Substitutions in a nanobody against a TerB family protein

Target, a TerB family tellurite resistance protein from Candidatus Hydrogenedentes (possibly one domain of it): MLERLNRHEQRCLMELLVYLTRADHTVMEAKREMLREYSELLEVELDSLDKTLTPEEVVPQFQSPASRVIVLQELFRLARLDGNFTIIEQSVLLDIASMMGFPMELVQKIETWVVDGLEWTLRGEDLLDEAAHTILRKA

Starting nanobody, 117 residues: QVQLVESGGGLVQAGGSLRLSCAASGITISGYFMAWYRQDPGKQRALVARIISDDYIRYDDSVKGRFTISRDNAKNTVHLQMNSLKPEDTAVYYCNAFSYSERKKYWGQGTQVTVSS

In silico complex, binder last:
């Protein structure tokens, strides 16, 4: 889905991802490696970002409903990927969603989709374990 | 060194209850997907319950409504409340921790649950 964002939007997404992790210092170190994975995926250097930017300044850069959905999906994914979703992170995400014009019902659908995707990935890991005990075994 | 230690298993009559506990050290459980699996003799471990987040929990269909997974982040423990137990719930139960970024699972040694008719 990230390929549907243009280069400027990908940079703006990276700004919001960094903002989210910095908003709650208790998760900042734990999520640093995930943030580096996004930096590599989006080809945006963390040191090149303007850390003084606020969501109010960045959100208007997403001018399509599709880009706003994708951004919110990725923000929820970062917040929940390690299983540690804090009240501060939730507050920041709800503020960003409000700035983007999302009604709460649609925010909830987007979040549910993200959590279902994480569960799907976890079930995939279970399949890897099953295969390790079933095929190509080394006695 | 990551260590998960299960306790609370035992022998119980059908219709009874047990509460399993998993004490974690070497990790902070709030940063992991915590789960309970079961293993029958000669079979692979199967998911029983998983915490995706405190507000998003998944159960195997056979235990839904009878078992409750929870965690206590302050004590770094995970629990499985097992109610209305049936003989088919007899298995070794394992605590599991998974980190998506590490792609690594940690396992406890297991605790035996035996439900008599």
């Amino acid at each position: 889905m990230l390929e549907r964002l243009n280069r400027h939007e990908q940079r703006c997404l990276m700004e919001l991802l960094v903002y989210l992790t910095r908003a709650d210092h208790t998760v900042m170190e734990a999520k640093r490696e995930m943030l580096r994975e996004y930096s590599e995926l989006l080809e945006v250097e963390l040191d090149s970002l303007d850390k003084t930017l606020t969501p109010e300044e960045v959100v208007p850069q997403f001018q399509s409903p599709a880009s706003r959905v994708i951004v919110l999906q990725e923000l929820f994914r970062l917040a929940r990927l390690d299983g540690n979703f804090t009240i501060i992170e939730q507050s920041v995400l709800l503020d960003i969603a409000s700035m983007m014009g999302f009604p709460m019902e649609l925010v909830q659908k987007i979040e549910t989709w993200v959590v279902d995707g994480l569960e799907w990935t976890l079930r995939g890991e279970d399949l890897l374990d099953e295969a390790a005990h079933t095929i190509l075994r080394k006695a | 060194q990551v260590q998960l230690v299960e306790s609370g298993g035992g022998l119980v009559q059908a219709g009874g209850s047990l509460r399993l506990s998993c004490a974690a050290s070497g990790i902070t459980i709030s940063g992991y997907f915590m789960a309970w699996y079961r293993q029958d003799p000669g079979k692979q471990r199967a998911l029983v319950a998983r915490i995706i987040s405190d507000d998003y929990i998944r159960y195997d269909d056979s235990v839904k409504g009878r078992f409750t997974i929870s965690r206590d982040n302050a004590k770094n423990t995970v629990h499985l409340q097992m109610n209305s137990l049936k003989p088919e719930d007899t298995a070794v139960y394992y605590c599991n921790a998974f980190s998506y970024s590490e792609r690594k699972k940690y396992w406890g040694q297991g605790t035996q649950v035996t439900v008599s008719s």

The site is mostly helical. It includes the target's R80 and L81, the loop from D82 to N84, and a helical face where V115, L118 and L122 lie among the acidic D116, E119, E125 and D126. Numbering runs sequentially along each chain, without an antibody scheme. Every structure and outcome here comes from a computer prediction, and none from an experiment. Each round is compared with the template, the best design so far.

1. Q: The binder's R58 in CDR2 forms salt bridges with the target's D116 and E119, while F98 in CDR3 rests on target L122 and E125. What follows from R to G at position 58 with F to L at position 98?

A: Predicted binding is sharply reduced, and no reliable pose emerges. Losing either the charge pairs or the aromatic ring could be responsible; this round cannot separate them.

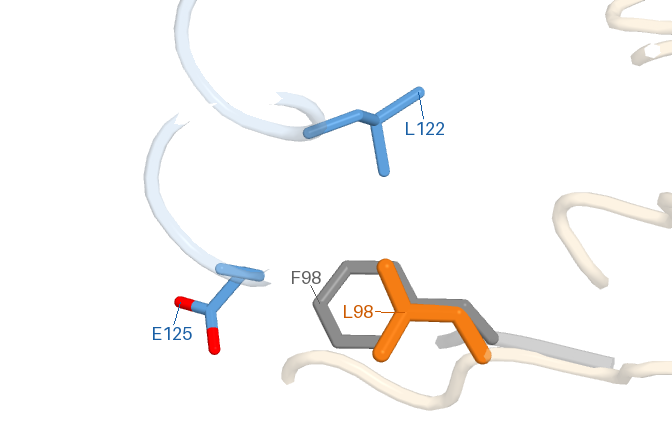
F to L at position 98 beside target L122 and E125, with the old side chain gray, the new one orange and target residues blue. Only one of the repeated predictions is pictured each time, with dashes for its possible hydrogen bonds; the description keeps to bonds found in a majority of the models.

2. Q: In CDR2, R50 lies against target L122 and pairs with D126, and D55 pairs with target R80 while sitting near the like-charged E111. How do R to Y at position 50 and D to Y at position 55 fare?

A: The calculation strongly disfavors them and cannot place the binder with confidence. Two salt bridges are given up at once, and neutral rings probably replace them poorly.

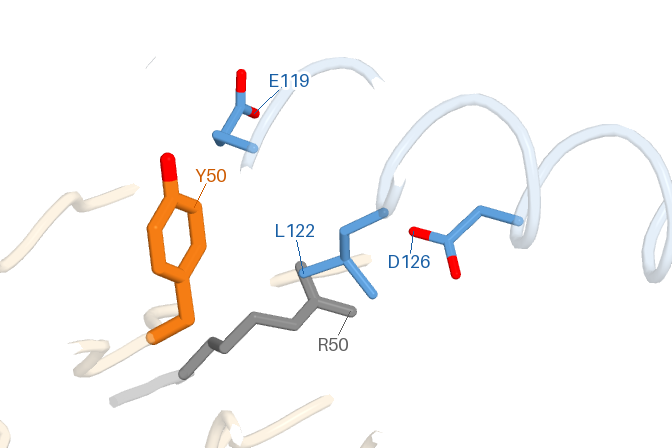
R to Y at position 50, with target E119, L122 and D126.

3. Q: Target R80 has a hydrogen bond with the binder's S53 as well as the salt bridge with D55. What happens with S to L at position 53 and D to V at position 55?

A: The pair is expected to hurt badly, leaving no trustworthy pose. Hydrocarbon side chains cannot accept hydrogen bonds, so R80 presumably loses both partners.

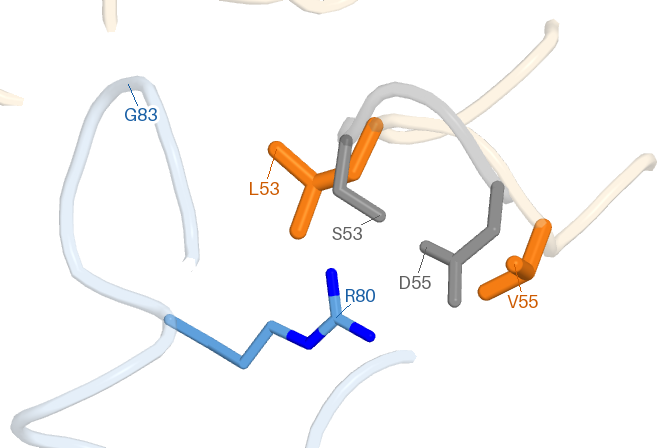
S to L at position 53 and D to V at position 55, with target R80 and G83.

4. Q: S30 in CDR1 makes a backbone hydrogen bond with target N84, and Y56 in CDR2 touches target V115 and hydrogen-bonds to D116. What is the effect of S to G at position 30 and Y to F at position 56?

A: Predicted binding is essentially unchanged, and the template stays. G30 keeps the backbone bond, which needs no side chain. F56 lies against target R80, E111 and V115, suggesting that ring packing can make up for the missing hydroxyl.

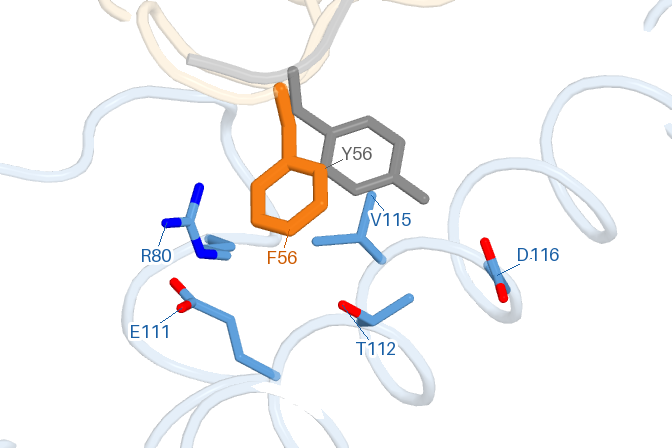
Y to F at position 56, with target R80, E111, T112, V115 and D116.

5. Q: K105 in CDR3 leans on target E125 and forms salt bridges with D126 and D129. What does K to S at position 105 do?

A: It is predicted to stabilize the complex, and this design becomes the template. S105 has no lasting target contact, but the framework's R45 now pairs with target D129. The lysine may have been competing with a better-placed partner.

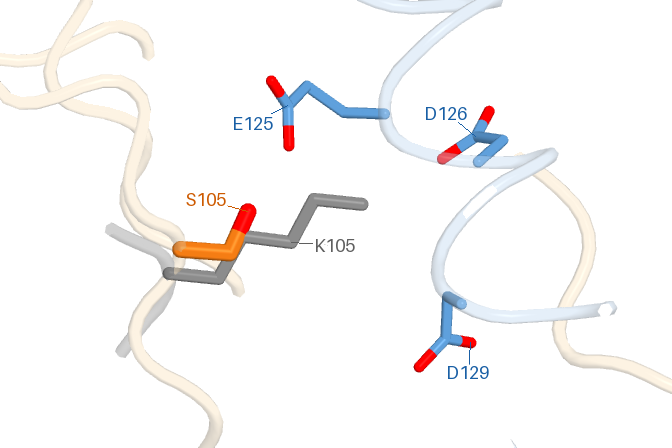
K to S at position 105, with target E125, D126 and D129.

6. Q: In this template R58 pairs with target E119, and Y100 in CDR3 contacts target M34, L81, L118 and T121. How do R to S at position 58 and Y to I at position 100 compare?

A: The calculation finds little difference, so neither is kept. S58 hydrogen-bonds to E119, and I100 touches only L81. Apparently neither the positive charge at 58 nor the ring at 100 is indispensable.

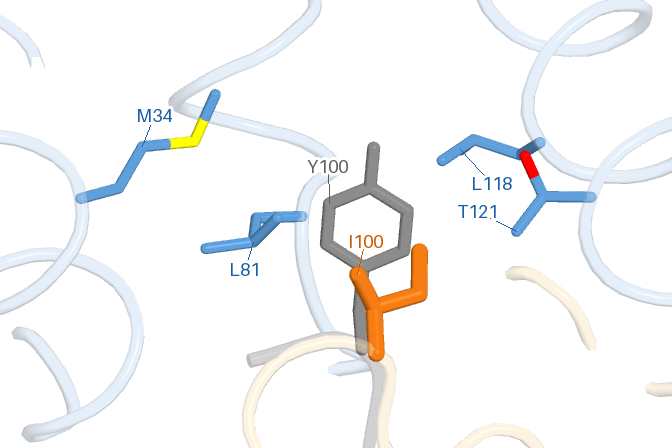
Y to I at position 100, with target M34, L81, L118 and T121.

7. Q: The binder's S53 hydrogen-bonds to target R80, and Y56 lies against R80 and V115. What comes of S to W at position 53 with Y to I at position 56?

A: They are predicted to destabilize the complex severely, and the pose is uncertain. Tryptophan may crowd R80, and isoleucine lacks the flat face that tyrosine and phenylalanine share. Either could account for the result.

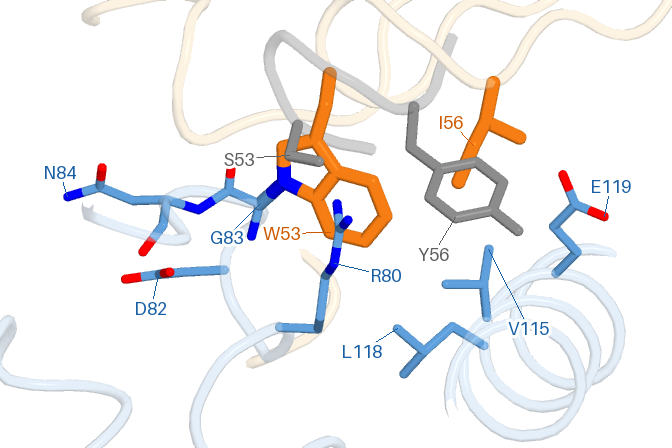
S to W at position 53 and Y to I at position 56, with target residues including R80, G83 and V115.

8. Q: I52 in CDR2 grazes target G83, V115, L118, E119 and L122, and F98 rests on L122 and E125. What about I to V at position 52 with F to L at position 98?

A: Predicted binding is greatly reduced, with no dependable pose. Both substitutions trim side chains near L122, which may leave this nonpolar patch poorly covered.

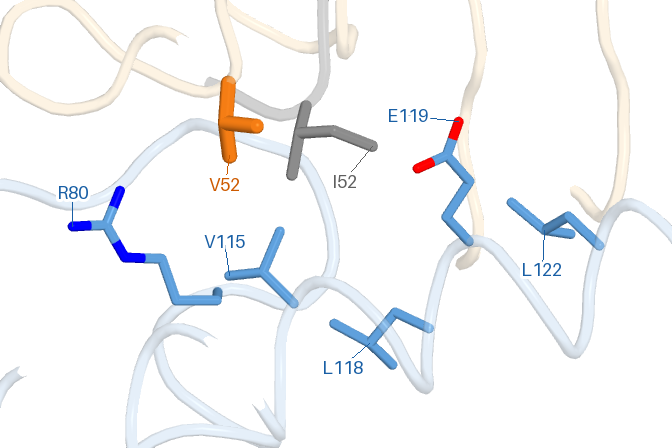
I to V at position 52, with target R80, V115, L118, E119 and L122.

9. Q: Y32 in CDR1 makes a backbone hydrogen bond with target D82, and I52 lightly touches the helical face. How does Y to L at position 32 fare alongside I to V at position 52?

A: This pair is heavily disfavored by the calculation, which settles on no pose. Leucine could make the same backbone bond, so that contact does not explain the loss. Valine at 52 is a suspect, being shared with round 8, but has not been tested alone.

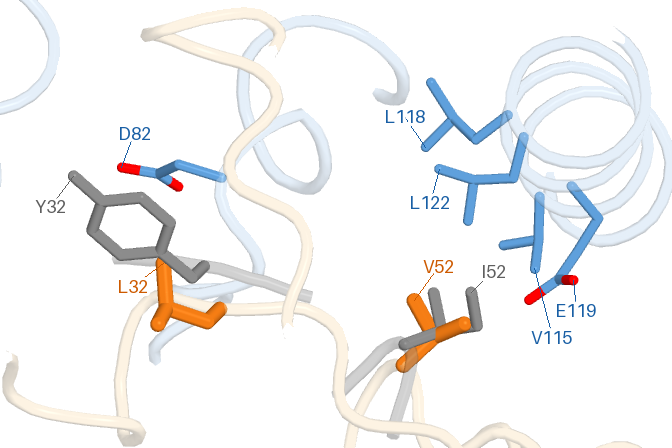
I to V at position 52 and Y to L at position 32, with target D82, V115, L118, E119 and L122.

10. Q: S101 in CDR3 touches target A30. What does S to N at position 101 change?

A: Predicted binding stays about level, and the template is retained. N101 keeps the A30 contact and adds a hydrogen bond to target E33. That bond may gain little over the ones both groups could make with water.

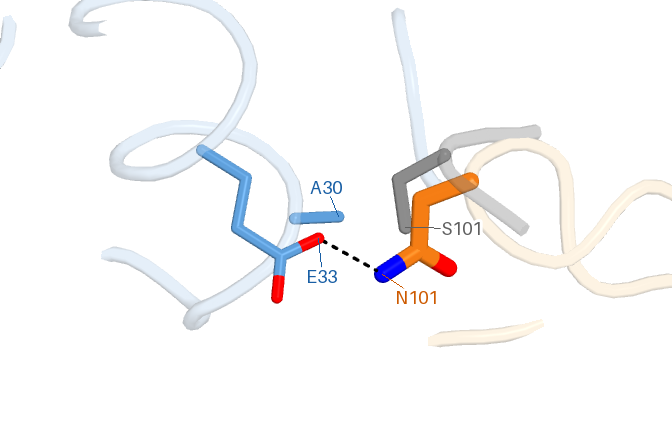
S to N at position 101, with target A30 and E33.

11. Q: F33 in CDR1 nestles against target L81, D82, G83 and L118. What is the result of F to Y at position 33?

A: The single added hydroxyl is expected to hurt a great deal. Y33 hydrogen-bonds to the backbone of target R80 and L81, and touches L122 in place of L118. The spot seems to fit a plain phenyl ring closely, and new bonds may not repay the altered packing.

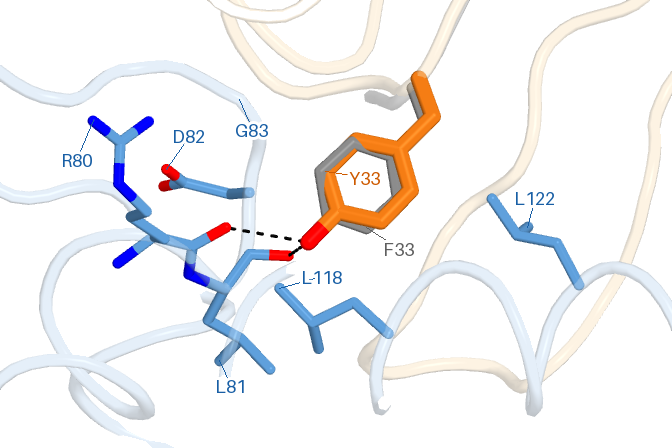
F to Y at position 33, with target R80, L81, D82, G83, L118 and L122.

12. Q: T28 in CDR1 has no persistent target contact, while D55 pairs with target R80 near E111. What follows from T to I at position 28 and D to E at position 55?

A: Predicted binding is reduced. I28 also makes no steady contact, E55 only brushes R80, and the framework's R71 loses its hydrogen bond to the target's G83 backbone. The longer acid probably fits less well, though an effect of I28 cannot be excluded.

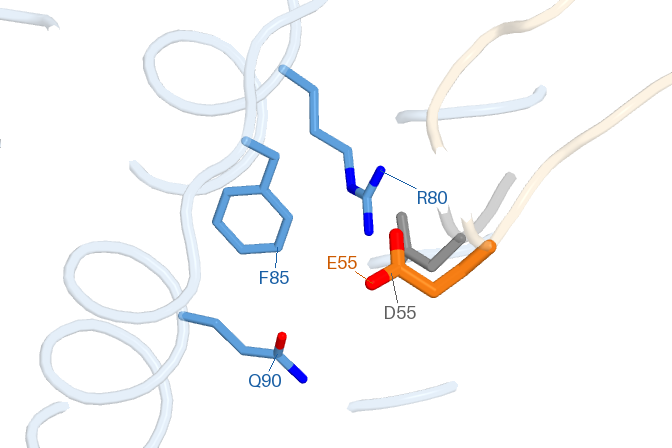
D to E at position 55, with target R80, F85 and Q90.

13. Q: F98 lies against target L122 and E125. What does F to L at position 98 do by itself?

A: A large destabilization of the complex is predicted. The binder adopts a different pose, with L98 against target L118 and L122. The ring probably helps set the binder's orientation, and its loss could suffice to explain rounds 1 and 8.

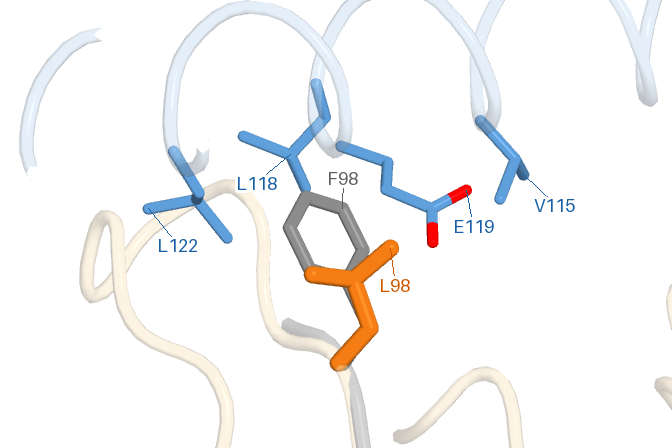
F to L at position 98, with target V115, L118, E119 and L122.

14. Q: F33 contacts target L81, D82, G83 and L118, and R103 in CDR3 just reaches target E125. How do F to W at position 33 and R to N at position 103 fare?

A: The calculation disfavors them by a wide margin. W33 hydrogen-bonds to the L81 backbone and lies against target D82, L118 and E119, while N103 still only skims E125. An oversized ring would agree with round 11, but the lost charge may matter too.

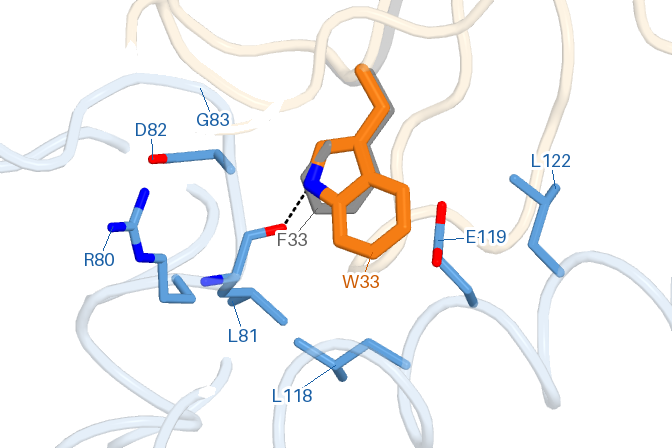
F to W at position 33, with target residues including L81, D82, L118 and E119.

15. Q: The binder's S101 sits against target A30. What happens with S to D at position 101?

A: It is expected to hurt. D101 still touches A30, and the binder's R58 loses its salt bridge with target E119. Since the similarly sized asparagine is tolerated, the likely problem is a negative charge near target E33.

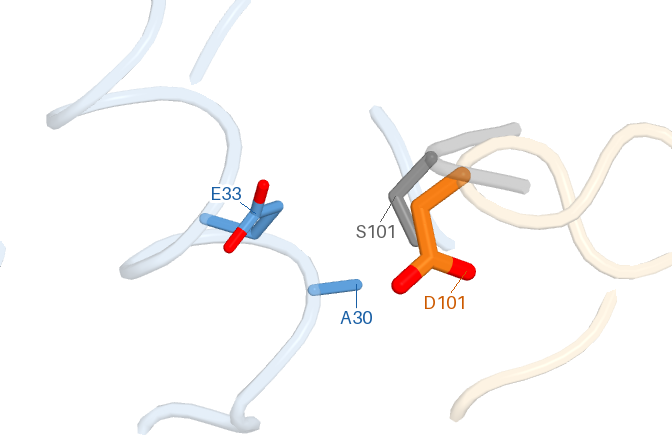
S to D at position 101, with target A30 and E33.

16. Q: R103 makes only a glancing contact with target E125. What is the effect of R to E at position 103?

A: Predicted binding falls steeply, and no convincing pose remains. Charge acts beyond direct contact, so glutamate is plausibly repelled by this acidic surface.

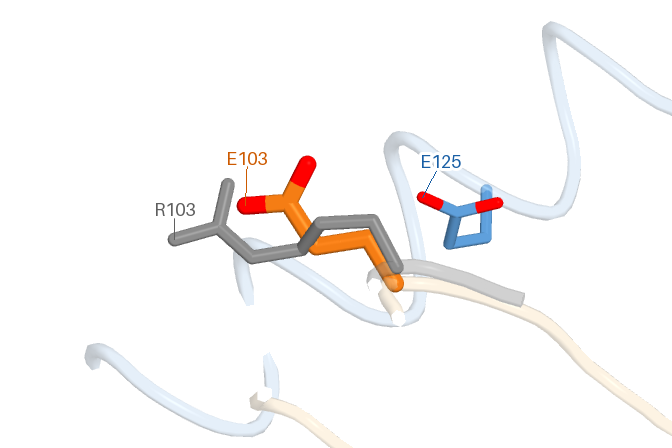
R to E at position 103, with target E125.

17. Q: Y100 contacts target M34, L81, L118 and T121, and S101 touches target A30. What comes of Y to R at position 100 with S to N at position 101?

A: The calculation favors the pair, and both enter the template. R100 lies against L81 and L118 despite the nearby positive charge of target R77. N101 hydrogen-bonds to the A30 backbone and touches L81. Elsewhere, binder T28, S30 and I52 gain contacts with target M28, G83 and L118, respectively, while Y32 loses its bond to D82. Asparagine alone makes little difference in round 10, so the gain seems to need the arginine, perhaps by letting the loops reseat.

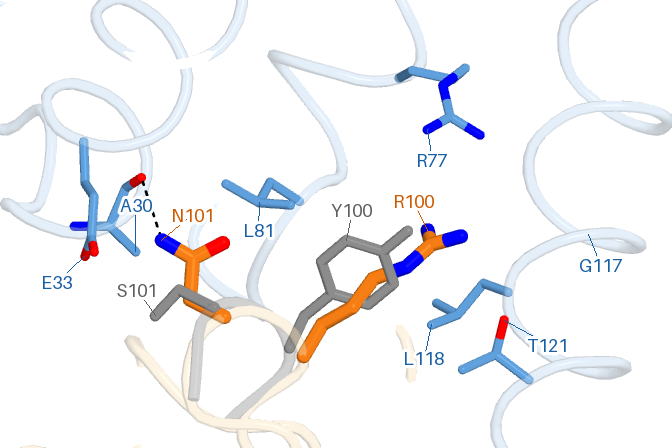
Y to R at position 100 and S to N at position 101, with target residues including A30, R77, L81 and L118.

18. Q: R58 pairs with target E119, and its neighbor Y59 has no steady target contact. How do R to Y at position 58 and Y to P at position 59 fare?

A: Predicted binding is improved, and both are carried forward. Y58 spreads over target V115, D116 and E119 and hydrogen-bonds to D116, while P59 stays off the target. The pose shifts: binder F33, L47 and R50 gain contacts with target L122, R123 and E119, respectively, as T28 and S30 lose theirs. The ring's broader packing may be responsible, or proline may reshape the backbone; the two are not tested apart.

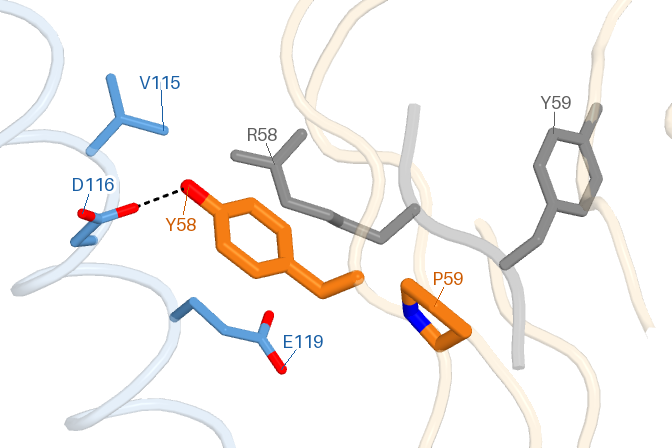
R to Y at position 58 and Y to P at position 59, with target V115, D116 and E119.

The best design overall is that of round 18: QVQLVESGGGLVQAGGSLRLSCAASGITISGYFMAWYRQDPGKQRALVARIISDDYIYPDDSVKGRFTISRDNAKNTVHLQMNSLKPEDTAVYYCNAFSRNERKSYWGQGTQVTVSS

It carries Y58, P59, R100, N101 and S105. Its modelled interface is confident, and its predicted binding is far better than at the start.

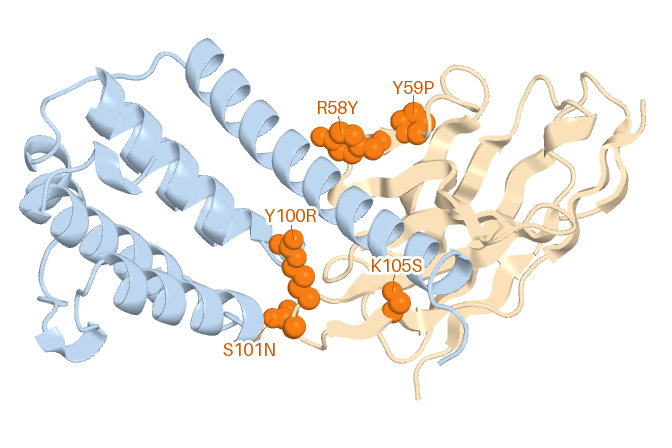
The final complex, with the target pale blue, the binder pale orange and side chains that differ from the start as orange spheres.

What does this target want from a binder? At the center, the predictions favor phenylalanine at binder positions 33 and 98, with I52 alongside, covering the patch around target L118 and L122. Aromatic rings at 56 and 58 suit the surface around target V115.

Around that core, the favored design meets the target's acids with arginines: R50 with E119 and D126, and R103 with E33. Binder Y37 also bonds to target D126, D60 pairs with target R123, and the small, polar S53 bonds to target R80. In CDR3, the calculation favors R100 with N101, against target L81 and A30, and serine over lysine at 105.

The predictions argue against larger rings at 33, leucine at 98, and acids at 101 or 103. Less certainly, since these substitutions come only in pairs, they also disfavor replacing R50, shortening I52, or putting bulky residues at 53. The same goes for replacing D55 or removing the ring at 56.